The target is a polymerase beta nucleotidyltransferase domain-containing protein from Ignavibacteria bacterium RIFOXYC2_FULL_35_21. Its binding site is a helical face with neighbouring loops.

Target sequence, possibly a single domain: MAITQENIQMAIDMARDYGATKIVLFGSAINEPEKANDLDLAVDGIKGFKIFSYGNRLEEMLNIHVDVIPLDSNSKFIQHILKYGKVIYES

Starting binder, a 124-residue nanobody: QVQLQESGGGLVQAGESLRLSCAASGGTSSIYEMGWFRQAPGKEREFVASIFVSDGETYAMDFVKGRFTISRDNSKNTLYLQMNSLKPEDTAVYYCAALTGSGYYLSSSSTIYWGQGTQVTVSS

Predicted complex (target, then binder):
């Protein structure tokens, strides 16, 4: 399985429609996109339960497994993502 | 320690209606949003619709718009899902969910409480 630039652009376009203000790509798709099985995204700006709607719709559109988590600078895990992940969109 | 109890599921024929209820108890004053999710056999749990407690703003997925209506009775801490024009593809276990935490956005400090689920089966 491979994560393509087209997949990433679709993730960005859909997230903007959901109100996202920032998207950070993390996980294996950064360094080994041709071997990545999942698209891992940390997202800011999507209200409440809508973040699950975004994740579900993106999985359907791309036919790949998508993990979406909220950006939250207070979490140690999120701080690591902000330092080592790739910002793919910021408004 | 919010507790959620769903009811109203059952077996119906395509085109019929059901009304789901979810009674919330416990620390309900901390709830910012309530919603319905569903899980069909062999599929991941998916979001259906939600309502914000403070202003009653609702959001529903396109696959149920015009057919499902979410509402909430503030005096009884009860969430409803009116499901009209049911289709076989609506067959799933329906879960009530409540979001607590600090603000409108899901964060690592947020907690989601889940009900045990109620089965909805729609036959053709």
């Amino acid at each position: 399985m491979a994560i393509t630039q087209e997949n990433i652009q679709m993730a960005i376009d859909m997230a903007r429609d959901y109100g996202a203000t920032k998207i950070v790509l993390f996980g294996s798709a950064i360094n080994e996109p041709e071997k990545a099985n999942d698209l891992d995204l940390a997202v800011d700006g999507i209200k409440g339960f809508k973040i699950f709607s975004y994740g579900n719709r993106l999985e359907e559109m791309l036919n790949i497994h998508v993990d979406v988590i909220p950006l939250d600078s207070n979490s140690k895990f999120i701080q690591h993502i902000l330092k080592y992940g790739k910002v793919i969109y910021e408004s | 320690q919010v507790q959620l109890q769903e009811s109203g599921g059952g077996l119906v024929q395509a085109g019929e209606s059901l009304r789901l209820s979810c009674a919330a108890s416990g620390g309900t004053s901390s709830i910012y949003e309530m919603g319905w999710f569903r899980q069909a056999p062999g599929k991941e749990r998916e979001f259906v619709a939600s309502i914000f407690v403070s202003d009653g703003e609702t959001y529903a997925m396109d696959f149920v718009k015009g057919r499902f209506t979410i509402s909430r009775d503030n005096s009884k801490n009860t969430l409803y899902l009116q499901m009209n024009s049911l289709k076989p593809e609506d067959t799933a276990v329906y879960y009530c969910a409540a979001l607590t935490g600090s603000g409108y956005y899901l964060s690592s400090s947020s907690t989601i409480y889940w009900g045990q689920g109620t089965q909805v089966t729609v036959s053709s």

Numbering runs sequentially along each chain rather than following an antibody scheme. The site takes in the target's Gly45 to Gly48 loop, the helical stretch from Phe49 to Glu60, and a patch around Pro70 and Asp72. All structures, and all gains, losses and neutral effects, are computed rather than measured. Each step is compared with the parent sequence, the best design up to that point.

## Step 1: L99F, Y104D, L106Q and S108E

L99F, Y104D, L106Q and S108E send predicted binding sharply down relative to the parent sequence. In the parent, binder Leu99 rests on target Phe49 and binder Leu106 on target Phe52 and Pro70, while binder Tyr104 and Ser108 hydrogen-bond to target Gly48 and Asp72, respectively. The variant cannot be placed reliably, and no one mutation can be blamed.

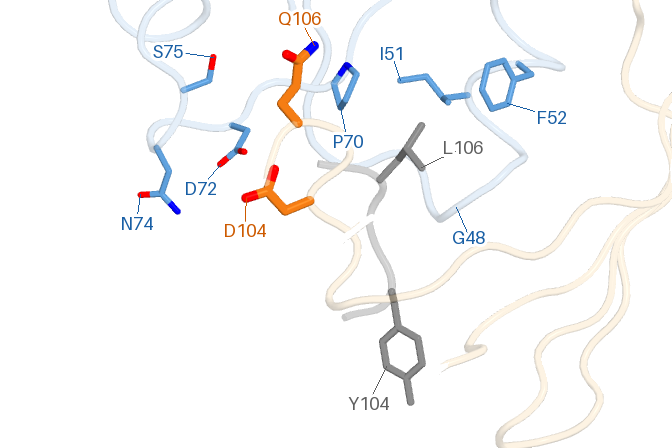
L106Q and Y104D overlaid on the parent pose near target Gly48, Phe52 and Pro70, with old side chains gray, new ones orange and target residues blue. Each close-up shows one of several predicted models, with close polar atoms joined by dashes; the text counts only contacts that most of the models share.

## Step 2: Y59R

With Y59R, the binder is expected to bind far less tightly. Binder Tyr59, in CDR2, lies against target Lys50 and Ser53 and hydrogen-bonds to the latter. A positive charge beside that lysine may be unwelcome in this parent, though there is no dependable model of the variant to confirm it.

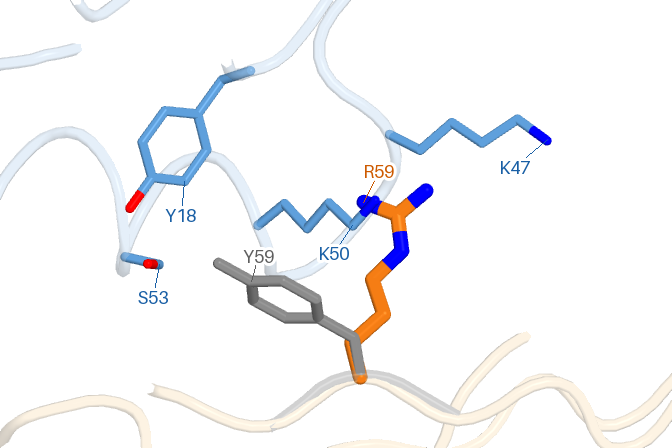
Y59R overlaid on the parent pose near target Lys50 and Ser53.

## Step 3: S107T

If we introduce S107T, predicted binding holds steady, and the parent sequence stays. Binder Ser107 sits against target Asp72, which threonine only grazes, suggesting that this contact contributes little.

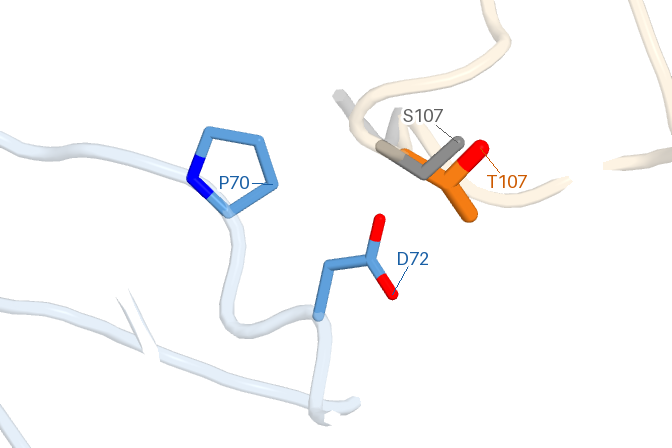
S107T beside target Pro70 and Asp72.

## Step 4: E33L and S107P

For E33L with S107P, the computed verdict is strongly unfavorable. Binder Glu33, in CDR1, hydrogen-bonds to the backbone of target Phe49, which a leucine side chain cannot do. Proline may also constrain CDR3 near target Asp72, but the variant's placement is uncertain and the two effects cannot be separated.

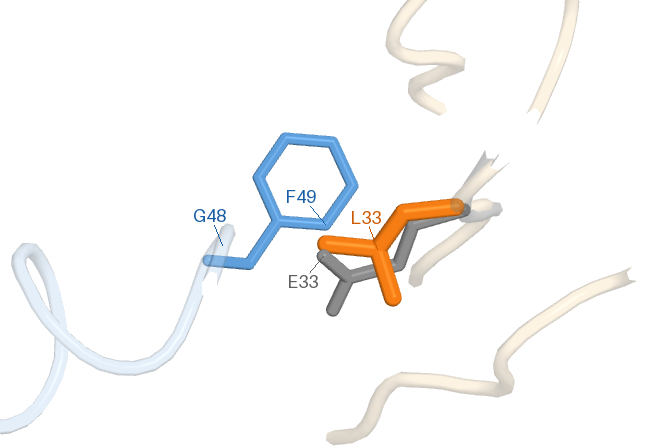
E33L overlaid on the parent pose near target Gly48 and Phe49.

## Step 5: Y59F, L99P, Y105W and I112L

Y59F, L99P, Y105W and I112L bring modelled binding far below that of the parent sequence. They remove the hydroxyl that bonds to target Ser53, alter two residues touching target Phe49, and enlarge the ring lying along target Gly45 to Lys47. Any of these could matter, and no reliable complex emerges.

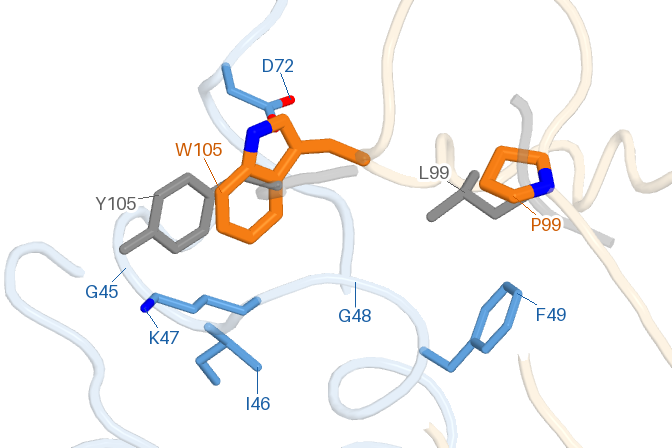
Y105W and L99P with target Gly45 to Phe49.

## Step 6: S50R

With S50R, the binder is expected to bind less tightly. Binder Ser50 contacts target Phe49, and so does the arginine, so the contacts alone do not explain the loss. A long, charged side chain may simply suit this aromatic neighbour less well.

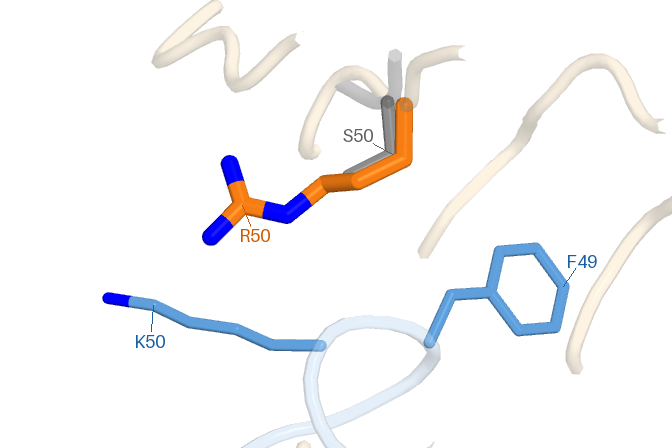
S50R beside target Phe49 and Lys50.

## Step 7: G35Q

If we introduce G35Q, the prediction is much looser binding, with no well-defined pose. Binder Gly35 only brushes target Phe49. Glycine may leave room for that ring which glutamine would take up.

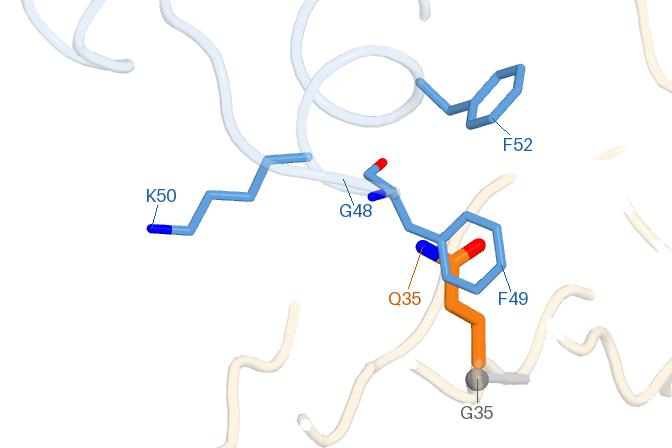
G35Q overlaid on the parent pose near target Phe49 and Phe52.

## Step 8: L99V and L106S

For L99V with L106S, the predicted effect on binding is strongly unfavorable. The two binder leucines cover target Phe49, Phe52 and Pro70. Shortening both plausibly weakens hydrophobic packing, although the variant yields no trustworthy contacts and neither mutation is isolated.

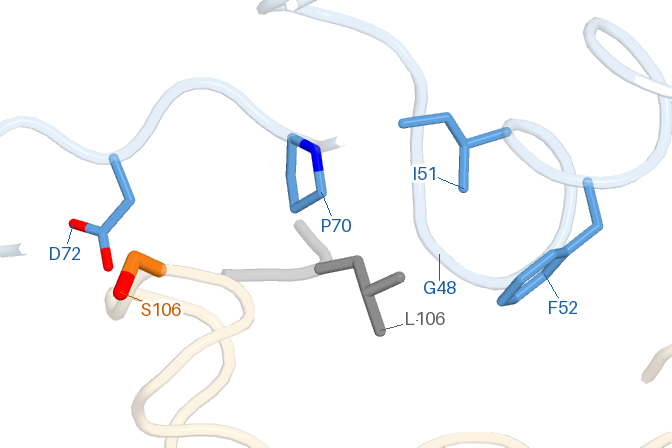
L106S overlaid on the parent pose near target Phe52 and Pro70.

## Step 9: M34S

M34S leaves predicted binding flat and is not carried forward. Methionine and serine alike make only glancing contact with target Phe49, consistent with a minor role at the interface.

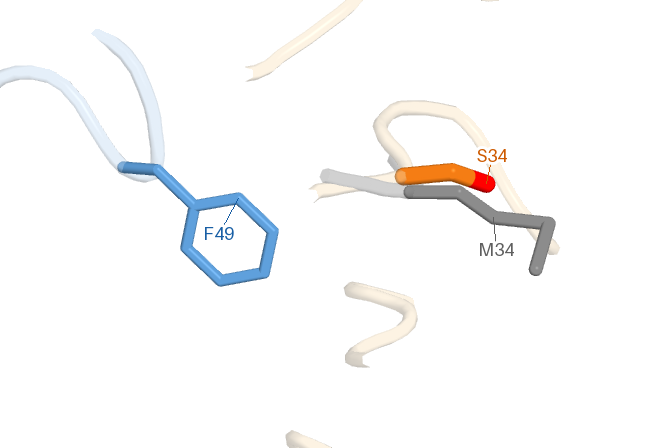
M34S near target Phe49.

## Step 10: E33S, Y104N, Y105F and S107P

With E33S, Y104N, Y105F and S107P, the binder is expected to bind far less tightly. The carboxylate that bonds to the backbone of target Phe49 disappears, and three residues facing target Gly45 to Gly48 and Asp72 change. Without a credible pose, the cause remains unresolved.

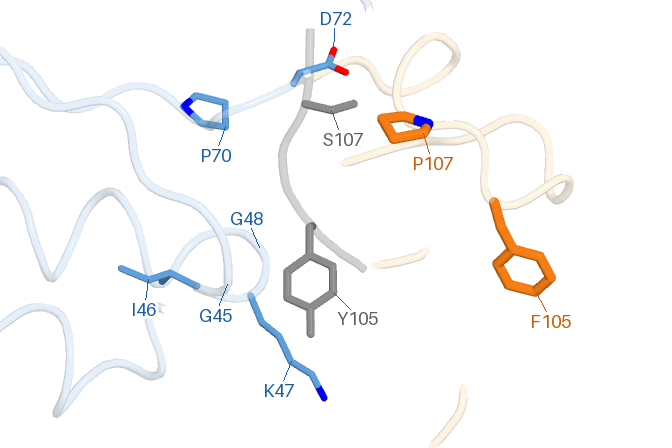
Y105F and S107P overlaid on the parent pose near target Gly45 to Gly48 and Asp72.

## Step 11: S108T

If we introduce S108T, modelled binding stays about the same, and the parent sequence is retained. Threonine preserves the backbone and side-chain hydrogen bonds from binder Ser108 to target Asp72. It also reaches target Ser75, and binder Leu99 now meets target Gly48, without evident benefit.

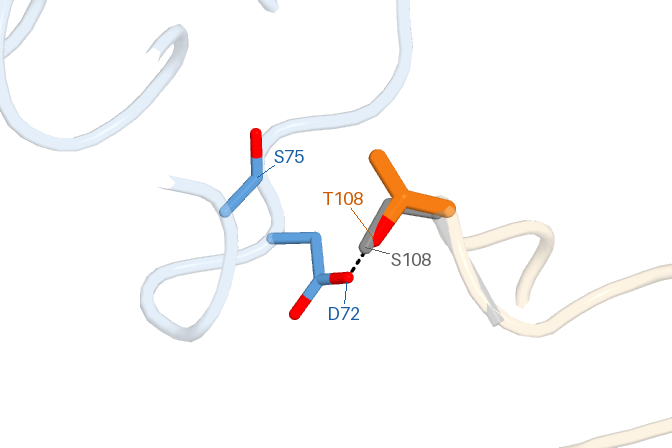
S108T beside target Asp72 and Ser75.

## Step 12: L106Q

For L106Q alone, the computed verdict is unfavorable. Binder Leu106 lies against target Phe52 and Pro70, whereas glutamine finds no stable partner. The pose shifts, breaking the salt bridge from binder Asp62 to target Arg57 and the backbone bond from binder Tyr104 to target Gly48. The leucine thus appears to steady this particular pose.

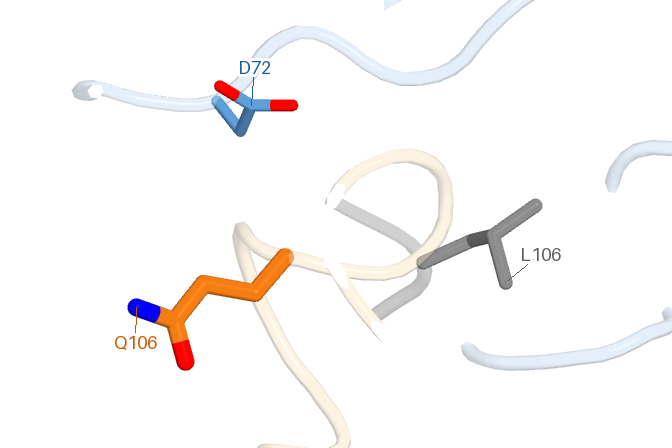
L106Q near target Asp72, with the parent binder overlaid on the new pose.

## Step 13: S108M

S108M keeps predicted binding level with the parent sequence and is not adopted. Methionine gives up the side-chain hydrogen bond to target Asp72 but keeps the backbone bond and the packing, so the hydroxyl of binder Ser108 seems dispensable.

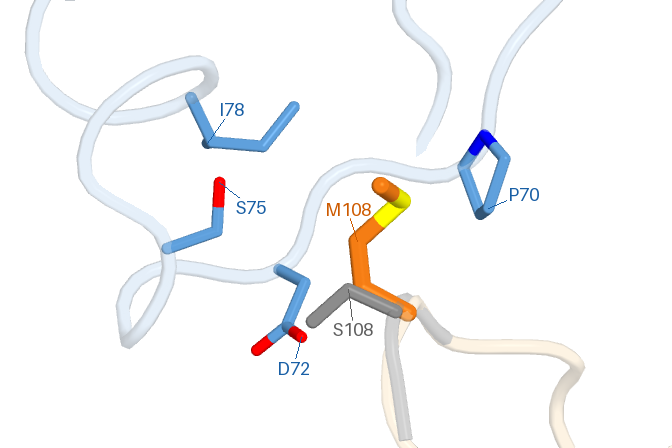
S108M with target Pro70, Asp72, Ser75 and Ile78.

## Step 14: E33G and L99F

With E33G and L99F, much weaker binding is expected, and the binder has no clear placement. Both original residues contact target Phe49. Glycine forfeits the side-chain bond to its backbone and phenylalanine may crowd its ring, but either could be responsible.

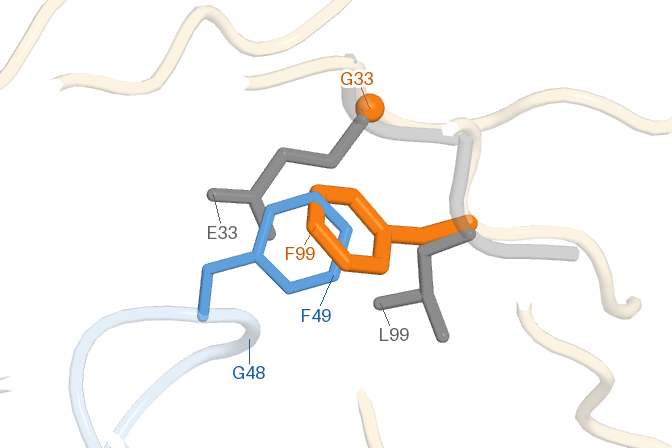
L99F and E33G overlaid on the parent pose near target Gly48 and Phe49.

## Step 15: E33D, F52Y, L106G and S108A

If we introduce E33D, F52Y, L106G and S108A, the prediction is tighter binding, and all four enter the parent sequence. Binder Asp33 keeps the bond to the backbone of target Phe49 with a shorter reach. Where binder Phe52 merely touches target Lys47, tyrosine hydrogen-bonds to its backbone and leans on target Lys50. Binder Gly106 and Ala108 make no lasting contacts.

The pose also shifts. Binder Tyr59 switches its hydrogen bond from target Ser53 to Lys50, binder Asp62 gains a backbone bond to target Asn56, and binder Glu44 is no longer near the like-charged target Glu59. These changes may offset the missing leucine, but the credit belongs to the four mutations jointly.

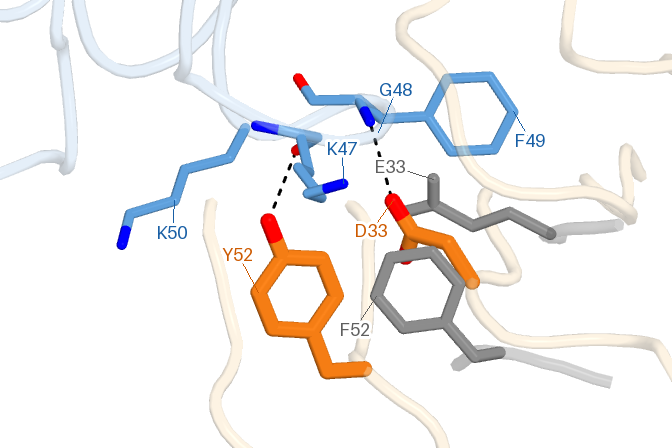
E33D and F52Y with target Lys47 to Lys50.

## Step 16: S50R, Y59D, A97D and Y104W

For S50R, Y59D, A97D and Y104W, the modelled verdict is strongly unfavorable, with no reliable pose. Charges replace binder Ser50 and Ala97 beside target Phe49, probably a poor match for its ring. Also replaced are binder Tyr59, bonded to target Lys50, and binder Tyr104, bonded to target Asp44 and Gly45. Their separate costs are unknown.

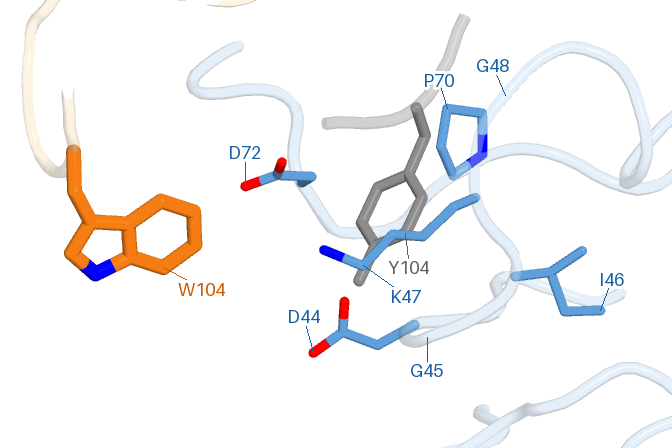
Y104W overlaid on the parent pose near target Asp44 to Gly48.

## Step 17: Y59R and G103Y

Y59R and G103Y move predicted binding up, and both join the parent sequence. Binder Gly103 scarcely reaches the target, whereas tyrosine rests on target Lys47 and forms a backbone-to-backbone bond with target Gly48. Binder Arg59 stays against target Lys50 and Ser53 but loses the hydrogen bond to the lysine, which gains a salt bridge with binder Glu57. Binder Tyr104 releases target Asp44.

Y59R alone is strongly unfavorable in step 2, so its effect may depend on the shifted pose, or G103Y may outweigh its cost.

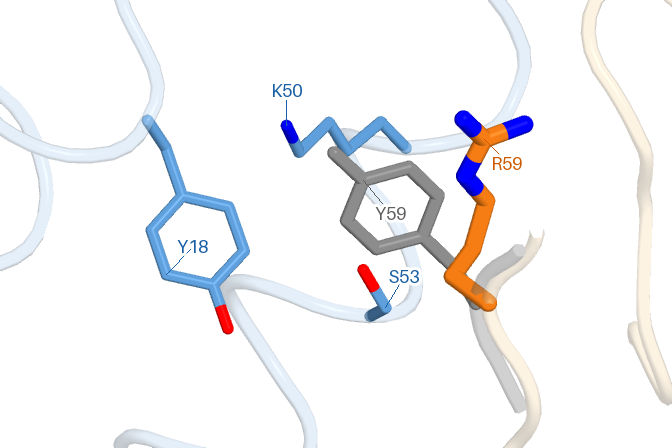
Y59R with target Tyr18, Lys50 and Ser53.

## Step 18: D33E and A108G

With D33E and A108G, the binder is expected to bind far less tightly and cannot be positioned with confidence. Binder Asp33 bonds to the backbone of target Phe49, while binder Ala108 only skims target Asp72 and Asn74. Glutamate makes the same bond in the starting design but may be too long for the current pose. Alternatively, glycine may loosen CDR3.

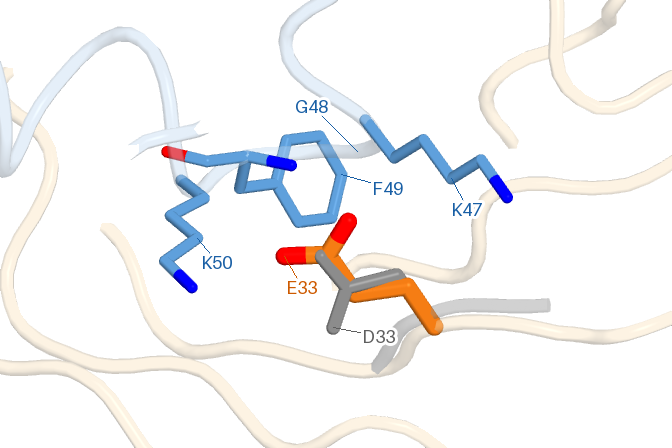
D33E overlaid on the parent pose near target Lys47 to Lys50.

## Step 19: I112V

If we introduce I112V, predicted binding tightens, and the mutation is kept. Binder Ile112 hardly meets target Phe49 in this parent, whereas valine settles against it, and binder Tyr105 loses contact with target Ile51. The smaller side chain may allow a closer fit around the ring.

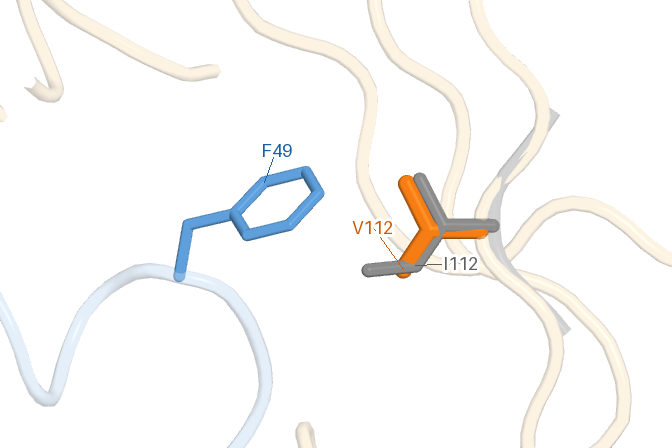
I112V beside target Phe49.

## The resulting design

The best design overall carries E33D, F52Y, Y59R, G103Y, L106G, S108A and I112V. It is predicted to bind far better than the starting design, with moderate confidence in the modelled interface.

Final sequence: QVQLQESGGGLVQAGESLRLSCAASGGTSSIYDMGWFRQAPGKEREFVASIYVSDGETRAMDFVKGRFTISRDNSKNTLYLQMNSLKPEDTAVYYCAALTGSYYYGSASSTVYWGQGTQVTVSS

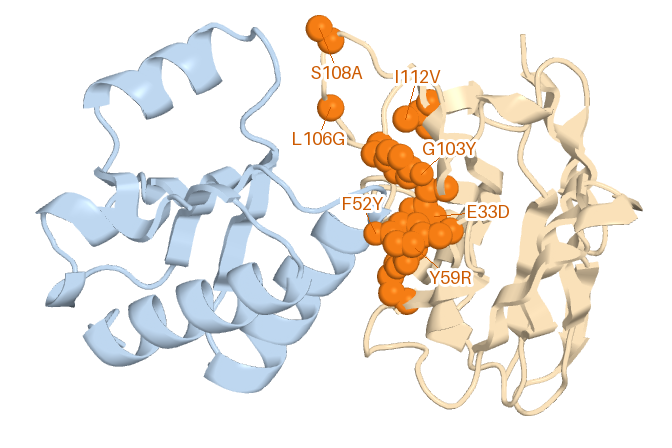
The final complex, with the target pale blue, the binder pale orange and side chains that differ from the start as orange spheres.

The predictions favor a close, largely nonpolar enclosure for target Phe49, built from binder Phe37, Phe47, Leu99, Tyr105 and Val112, with small residues at binder positions 35, 50 and 97. The three aromatic residues also cover target Phe52. At the rim, they favor hydrogen bonds to the target backbone: from a short carboxylate at binder position 33 to target Phe49, from binder Tyr52 to target Lys47, and from the backbone of binder Tyr103 to target Gly48, with binder Tyr104 lying along the same loop. The acidic binder residues Glu57 and Asp62 complement target Lys50 and Arg57.

Contacts near target Asp72 appear dispensable, and the choices at binder positions 59 and 106 seem to depend on the accompanying mutations. The predictions argue against adding bulk or charge at the small positions around target Phe49 and, less certainly because such mutations are never tested alone, against replacing binder Leu99 or removing the carboxylate at binder position 33.